# Mutating a minibinder against the ribonuclease P protein of Gordonia

Target, the protein component of Gordonia ribonuclease P (possibly one domain of it): MNAQQTSRRLVRGDFGRTIKSGARVGSRDLTIHFLRVGSAWPDAAGVRKDVALVGGPWFGLIVSKAVGNSVVRHTVARRLRAAFAYLCDSVDLGETYVVIRARPSAATASSLELGKQLVQALKKMESR

Starting binder, 86 residues: SRSWYDLLKEGGFDERARRIIERLIELWAEGNEEEAMRRLDELAETDEELFDFVMEVLRDSFEGNPEAQEIIDEAMRRFFRRLLNS

Computed backbone of the complex, before any changes:
């Protein structure tokens, strides 16, 4: 296990809440949602016991068929996971849910280009 | 996987890119990771487009080499830190 702050897989309910309630930032190839998580999140009773209250960030990807075939989608997902890992190693995101939606143009973006967009999205979100 | 020379020809980059990659490989073979990293940092600061290309070539050329991948990862982490601090 590397020492990097690694993303944890979002559960389905966390995807919806992050998209609906999070800060949305667009870039050339991505739409990114950021949601800071309070102690009562994410369940309806406001009870959180373990993973979401400790650590973070939590990470989810949406790479639809509009991006390309299964090979292209896998490549885009791999690049985004790597870019997000570099981001997590470079800044403490804290207890934040992050959902990244790839636009169709992401199919031709390099890991560096996607990484720059993630950094700029974070900077925009923090400036709000 | 393809050799890095093949990737250069497909990418259309000139002799400068070839020399940079050759020098980095030489430094790694000599065990001089600090100088290799310094050169990658300088490239990232002076020519991001070329840095992006060089990093893609190195990642593809050294797939399956964990020592080389760690150097590549560290160069990327340094790049992200600079972006976050700019």
């Amino acid at each position: 296990m590397n020492a990097q702050q690694t993303s944890r897989r979002l559960v389905r309910g966390d995807f919806g809440r992050t998209i609906k309630s999070g800060a949305r930032v667009g870039s050339r190839d991505l739409t990114i949602h950021f949601l800071r998580v309070g102690s009562a999140w994410p369940d309806a009773a406001g009870v959180r016991k373990d993973v979401a209250l400790v650590g973070g960030p939590w990470f989810g990807l949406i790479v639809s068929k509009a991006v390309g075939n299964s090979v292209v989608r896998h490549t885009v997902a791999r690049r985004l996971r790597a870019a997000f890992a570099y981001l997590c190693d470079s800044v403490d995101l804290g207890e934040t849910y992050v959902v990244i939606r790839a636009r169709p143009s992401a199919a031709t973006a390099s890991s560096l280009e996607l990484g720059k967009q993630l950094v700029q999205a974070l900077k925009k979100m923090e400036s709000r | 996987s393809r050799s890095w020379y093949d990737l250069l020809k497909e990418g259309g980059f000139d002799e400068r890119a070839r020399r940079i990659i050759e020098r980095l490989i030489e430094l790694w073979a000599e065990g001089n990771e600090e100088e290799a990293m310094r050169r990658l940092d300088e490239l990232a600061e002076t020519d991001e487009e070329l840095f992006d290309f060089v990093m893609e070539v190195l990642r593809d050329s050294f797939e399956g080499n964990p020592e080389a991948q760690e150097i590549i990862d560290e160069a990327m982490r340094r790049f992200f830190r600079r972006l976050l601090n700019s």

The site lay mainly on two target helices, one bearing Tyr86 and Asp89, the other Leu112, Lys116 and Val119. The binder met them with its fourth and fifth helices.

All structures and changes in binding described here were computed, not measured. Each variant was made by mutating the best binder design so far and was compared with it.

## Arg59Phe, Phe79Glu and Phe80Leu

Binder Arg59 grazed target Tyr86, Phe79 lay against target Leu112 and Lys116, and Phe80 nestled among target Ala83, Tyr86, Leu87, Gly115 and Val119. The variant came out far behind in the prediction, with no reliable placement. Removing neighboring aromatic rings probably undermined the hydrophobic contact, though no mutation was isolated.

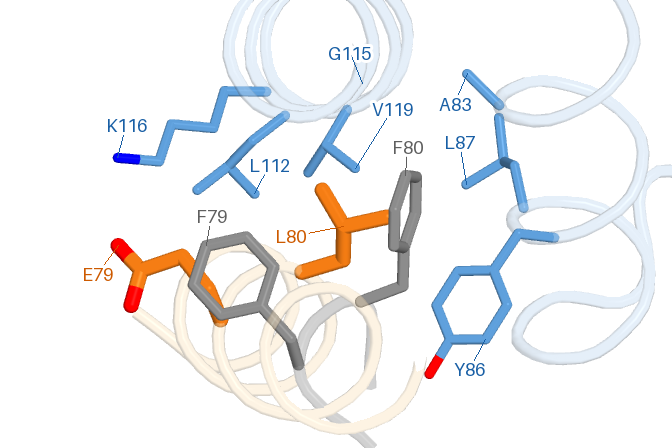
Phe80Leu and Phe79Glu near target Tyr86, Leu112 and Val119, with old side chains gray, new ones orange and target residues blue. The close-ups each come from a single predicted structure, whose polar contacts are dashed; the description keeps to bonds found in a majority of the models.

## Leu84Gly

Leu84, late in the binder's fifth helix, touched target Leu87, Ser90, Val91 and Val119. Predicted affinity was far lower, and no credible complex emerged. Glycine likely left this patch uncovered and may have loosened the helix.

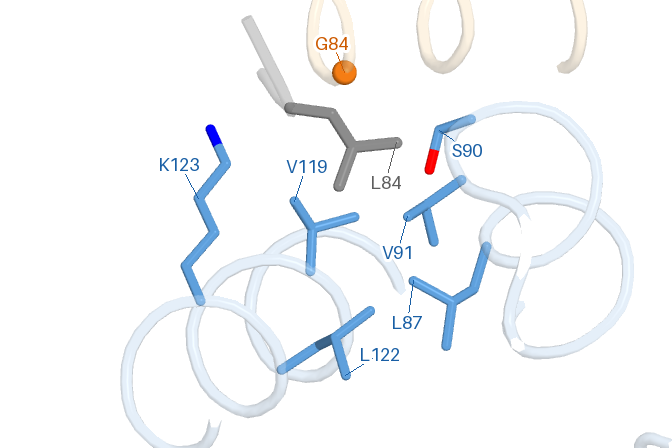
Leu84Gly with target Leu87, Ser90, Val91 and Val119.

## Asp52Phe

In the binder's fourth helix, Asp52 hydrogen-bonded to target Ser110 and rested on Leu112. The variant ranked worse. The ring lay against target Ser111 and Leu112, while binder Phe79 and Phe80 lost some packing, suggesting that bulk here disturbed the fit.

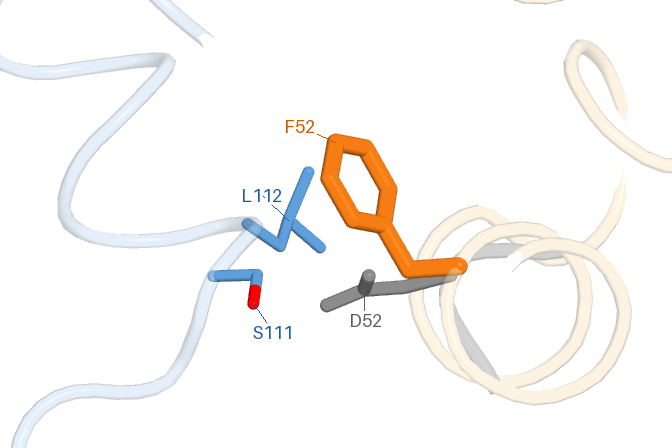
Asp52Phe beside target Ser111 and Leu112, with the old binder overlaid on the new pose.

## Leu84Met

Binder Leu84, covering target Leu87, Ser90, Val91 and Val119, became methionine. The mutation was computed to be favorable and was carried forward. Met84 traded target Leu87 for Lys123, and binder Phe80 shifted toward target Leu112 and Lys116. A longer, flexible hydrophobic side chain may have let the helix settle more comfortably.

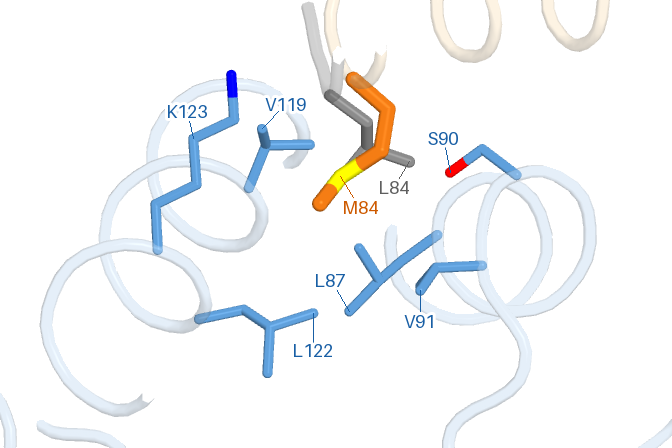
Leu84Met with target Ser90, Val91, Val119 and Lys123.

## Arg2Pro, Glu48Gln and Phe80Ile

Binder Arg2 had no lasting target contact, Glu48 formed a salt bridge with target Lys116, and Phe80 touched target Tyr86, Leu112, Gly115 and Lys116. This variant ranked far worse. Gln48 made a hydrogen bond in place of the bridge, and Ile80 touched target Tyr86, Gly115 and Val119 but missed Leu112 and Lys116. Losing either the charge or the broad ring could have mattered.

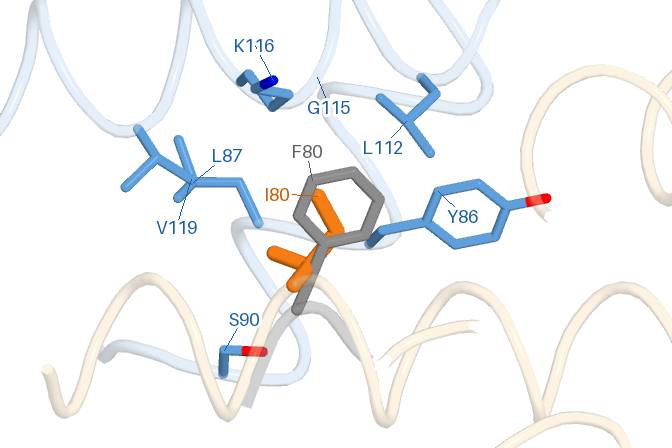
Phe80Ile among target Tyr86, Leu112, Gly115 and Val119.

## Ser1Tyr, Glu56Tyr and Phe80Gly

Binder Ser1 was free of the target, Glu56 brushed target Arg79, Ser110 and Ser111, and Phe80 spanned both target helices. Predicted affinity fell sharply, and the binder's position became uncertain. The cavity left by Phe80 was a plausible, unproven cause.

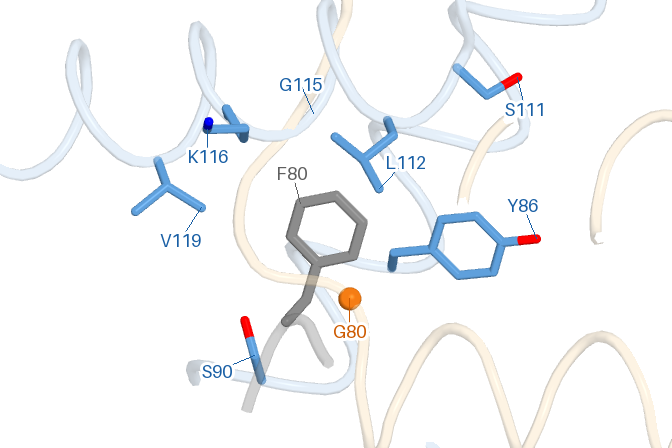
Phe80Gly near target Tyr86, Leu112 and Val119, with the variant overlaid on the earlier pose.

## Glu56Asp, Asp73His and Arg77Val

Binder Glu56 only skimmed the target. In the fifth helix, Asp73 hydrogen-bonded to target Tyr86, and Arg77 lay against target Tyr86 and Asp89. The trio came out ahead in the prediction and was kept. His73 rested on target Tyr86 and hydrogen-bonded to Asp89, Val77 touched both plus Ser90, and Asp56 made no steady contact. Replacing an acid near target Asp89 with a hydrogen-bond donor may have helped.

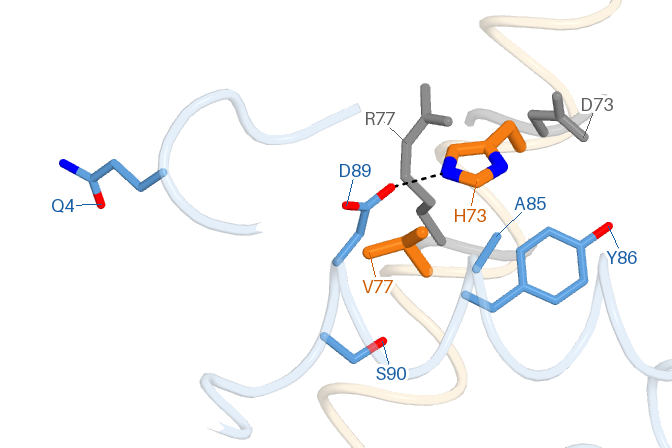
Arg77Val and Asp73His with target Tyr86, Asp89 and Ser90.

## Lys9Ala, Asp52Gly and Phe53His

Of these binder residues, only Asp52 engaged the target, at Ser110 and Leu112. Predicted affinity was much higher, making this the best design so far. Gly52 merely grazed target Leu112, and Ala9 and His53 made no steady contact. However, binder Asp56 now formed a salt bridge with target Arg79, touched Ser110 and hydrogen-bonded to the Ser111 backbone. Removing the side chain one turn away perhaps let it approach, although the three mutations were not separated.

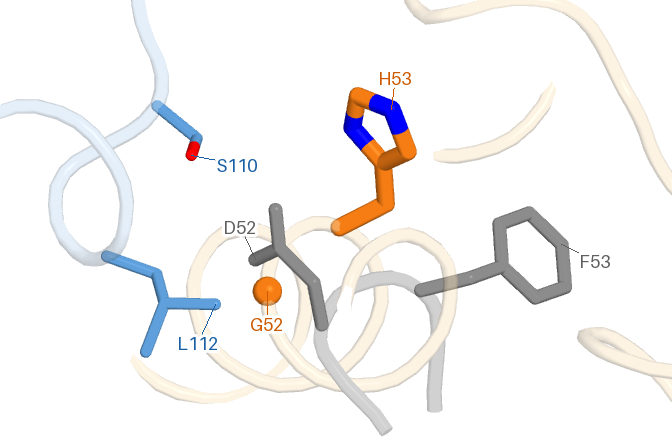
Asp52Gly and Phe53His with target Ser110 and Leu112.

## Glu48Lys, Met76Glu and Arg81Ile

Binder Glu48 paired with target Lys116, Met76 lay on target Tyr86 and Leu112, and Arg81 hydrogen-bonded to the target Asp89 backbone. The combination was computed to be strongly unfavorable, with no dependable docking. Lys48 would have faced a like charge, and Glu76 would have brought a charge into hydrophobic surroundings.

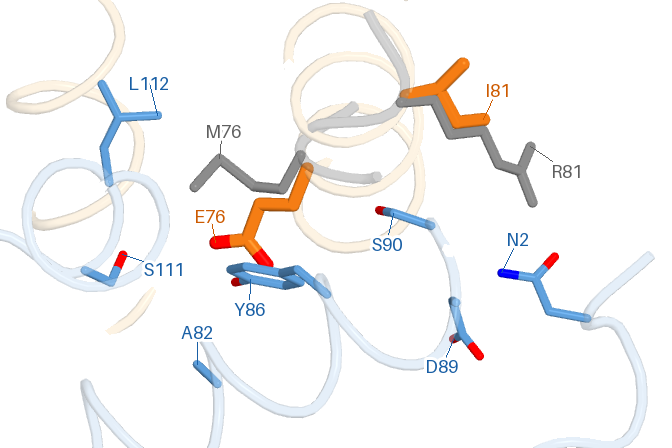
Met76Glu and Arg81Ile near target Tyr86, Asp89 and Leu112, with the variant overlaid on the earlier pose.

## Phe51Met, Asp56Tyr and Arg81Tyr

Binder Phe51 touched target Leu112, Asp56 engaged target Arg79, Ser110 and Ser111, and Arg81 met target Asp89 and Ser90. The variant ranked far worse. Met51 lost contact, Tyr81 retained only target Ser90, and Tyr56 leaned on target Ser111 and Leu112. That packing apparently could not replace the lost polar bonds.

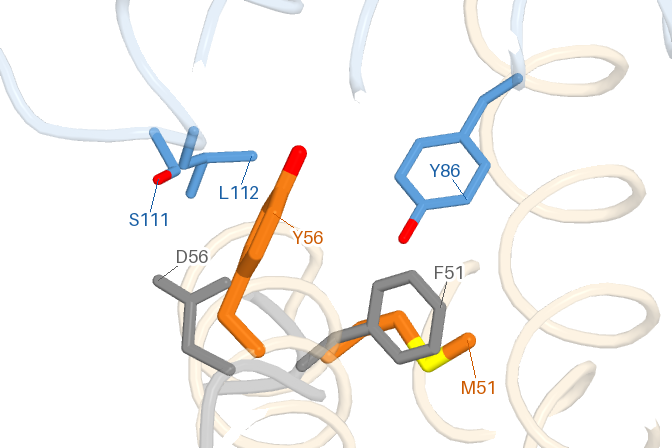
Asp56Tyr and Phe51Met near target Ser111 and Leu112, with the old binder overlaid on the new pose.

## Asp56Asn

Binder Asp56, bonded to target Arg79 and Ser111, became its neutral counterpart. Predicted affinity dropped steeply. Asn56 only brushed target Ser111, and binder Arg59 lost its contacts with target Ala82 and Ser111. Since shape hardly changed, the negative charge was probably what held this region together.

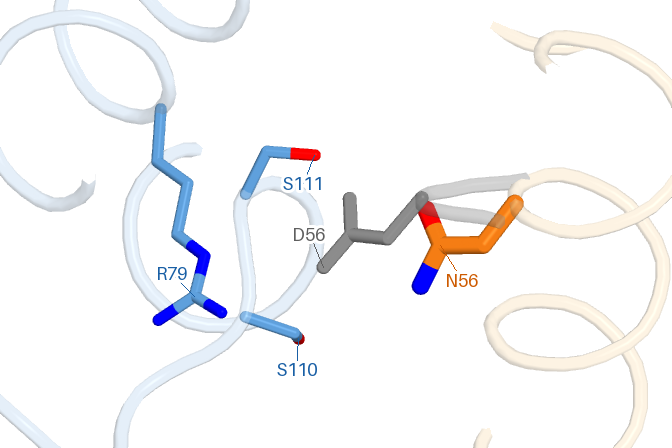
Asp56Asn with target Arg79, Ser110 and Ser111.

## Asp56Glu, Glu63Asp and Arg81Gln

Binder Asp56 paired with target Arg79, Glu63 in the following loop with target Arg78, and Arg81 with the target Asp89 backbone. In the prediction, this variant came out behind. Glu56 kept only the target Ser111 backbone bond, Asp63 lost contact, and Gln81 just touched target Ser90. Both acids kept their charge yet lost their salt bridges, suggesting that length mattered too.

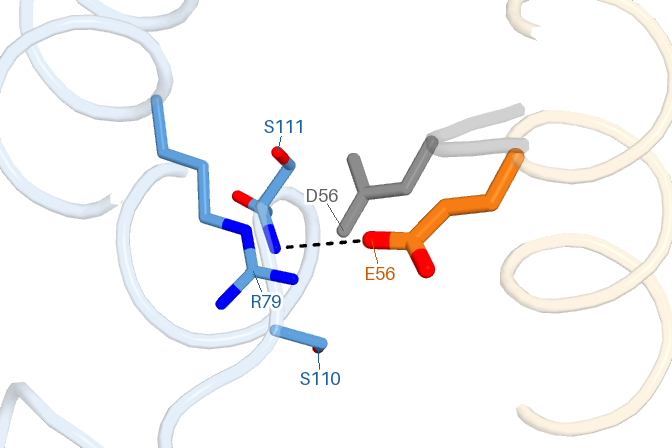
Asp56Glu with target Arg79, Ser110 and Ser111.

## Ile72Val, Phe80Thr and Met84Ser

Binder Ile72 skimmed target Tyr86, Phe80 spanned both target helices, and Met84 covered target Val91 and Val119. The variant ranked worse. Val72 behaved as before, Thr80 touched only target Leu87 and Ser90, and Ser84 scarcely reached the valines. Small polar side chains presumably left hydrophobic surface uncovered.

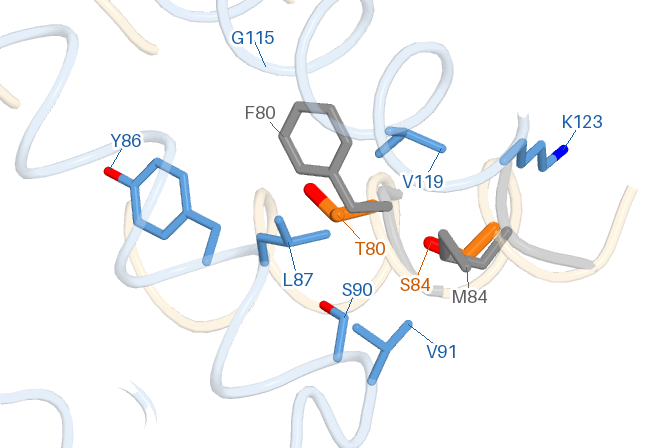
Phe80Thr and Met84Ser with target Leu87, Ser90, Val91 and Val119.

## Glu48Met, Asp60Gln and Met84Thr

Binder Glu48 and Asp60 formed salt bridges with target Lys116 and Arg78, respectively, and Met84 lay on target Val91 and Val119. Predicted affinity was lower. Met48 preserved packing without the bridge, Gln60 disengaged, and Thr84 reached only target Val119. Any of these losses could have contributed.

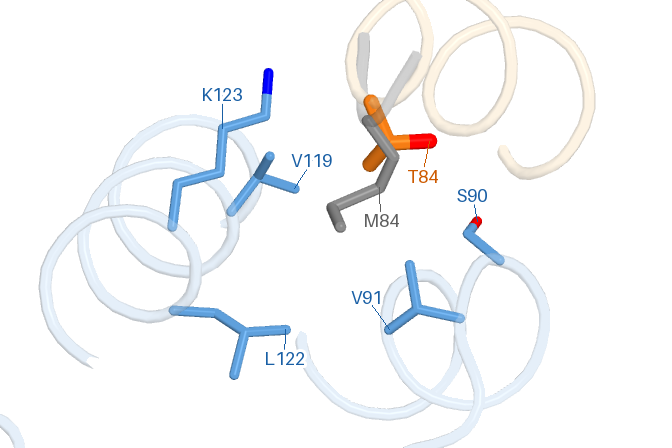
Met84Thr with target Val91 and Val119.

## Glu63Pro, Ala68Val and His73Asp

Binder Glu63 paired with target Arg78, Ala68 had no steady partner, and His73 touched target Ala85 and Tyr86 while hydrogen-bonding to Asp89. The set was computed to be highly unfavorable. Neither Pro63 nor Val68 engaged the target, and Asp73 bonded to target Tyr86 instead of Asp89. The lost salt bridge and an acid returning near Asp89 were both plausible causes.

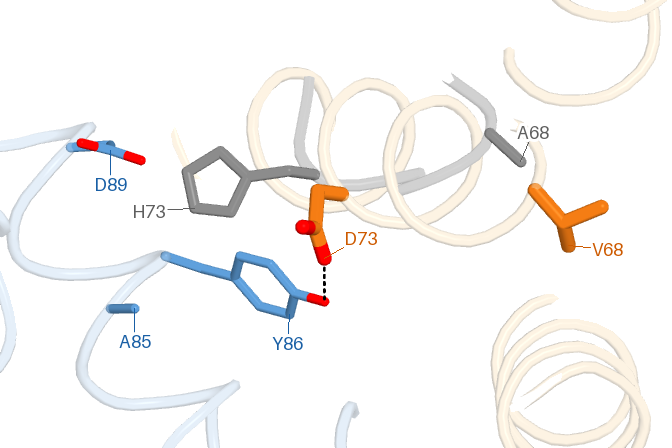
His73Asp and Ala68Val with target Ala85, Tyr86 and Asp89.

## Glu48Leu, Arg59Ala and Phe80His

Binder Glu48 paired with target Lys116, Arg59 touched target Ala82 and hydrogen-bonded to Ser111, and Phe80 lay between the target helices. The prediction put this variant far behind. Leu48 kept only target Leu112, Ala59 grazed target Arg78, and His80 retained only target Tyr86 and Val119. Binder Asp56 also lost its salt bridge, so the damage was probably spread across the interface.

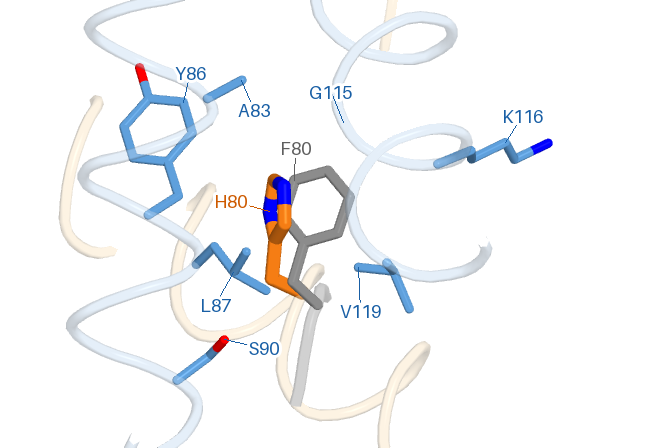
Phe80His among target Tyr86, Gly115, Lys116 and Val119.

## Glu48Ile, Glu63Gln and Ser86Arg

Binder Glu48 and Glu63 paired with target Lys116 and Arg78, respectively, and the terminal Ser86 bonded through its backbone to target Lys123. The variant ranked worse. Ile48 still lay against target Leu112 and Lys116, and Arg86 preserved the backbone bond. Both salt bridges vanished, however, which likely explained the decline.

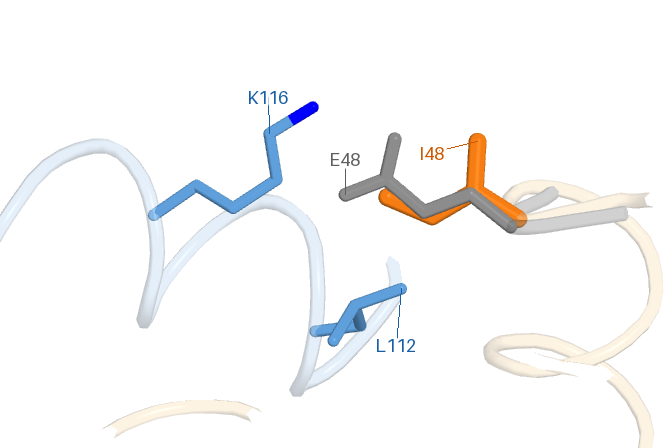
Glu48Ile with target Leu112 and Lys116.

## Asp60Tyr, Arg81Tyr and Met84Val

Binder Asp60 paired with target Arg78, Arg81 met target Asp89 and Ser90, and Met84 covered target Val91 and Val119. Predicted affinity went down. Val84 still touched both valines, but the tyrosines hardly reached the target, pointing tentatively to the lost polar bonds.

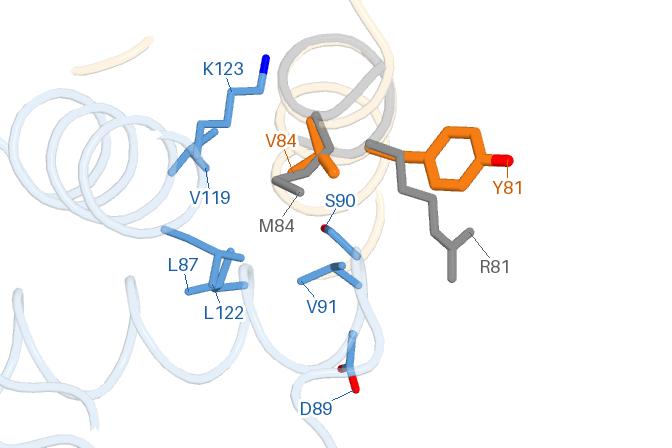
Met84Val and Arg81Tyr with target Asp89, Ser90, Val91 and Val119.

## The best design and what this target wants

The best design carried Lys9Ala, Asp52Gly, Phe53His, Glu56Asp, Asp73His, Arg77Val and Leu84Met. It ranked far better than the starting binder, with a confidently modelled interface.

Final sequence: SRSWYDLLAEGGFDERARRIIERLIELWAEGNEEEAMRRLDELAETDEELFGHVMDVLRDSFEGNPEAQEIIHEAMVRFFRRLMNS

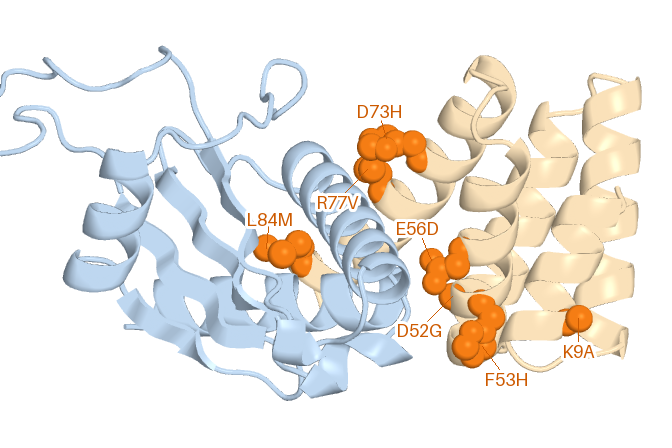
The final complex, with the target pale blue, the binder pale orange and side chains that differ from the start as orange spheres.

The predictions favored a hydrophobic center over target Tyr86, Leu112 and Val119: binder Phe80, supported by Phe51, Met76, Phe79 and Leu83. Every variant replacing Phe80 fell behind, though each carried other mutations. At binder position 84, facing target Val91 and Val119, methionine beat leucine, and glycine did far worse.

Around that center, they favored acids facing the target's basic residues. The clearest case was binder Asp56, whose short, charged side chain met target Arg79 and Ser111. Evidence from combined mutations also supported binder Glu48 opposite target Lys116, binder Asp60 and Glu63 opposite target Arg78, and hydrogen-bond donors, binder His73 and Arg81, near target Asp89. Glycine at binder position 52 accompanied the largest predicted gain.

On these predictions, a binder should avoid bulk at position 52, small or polar side chains at 80 and 84, an acid at 73, and neutralizing the acids that form its salt bridges.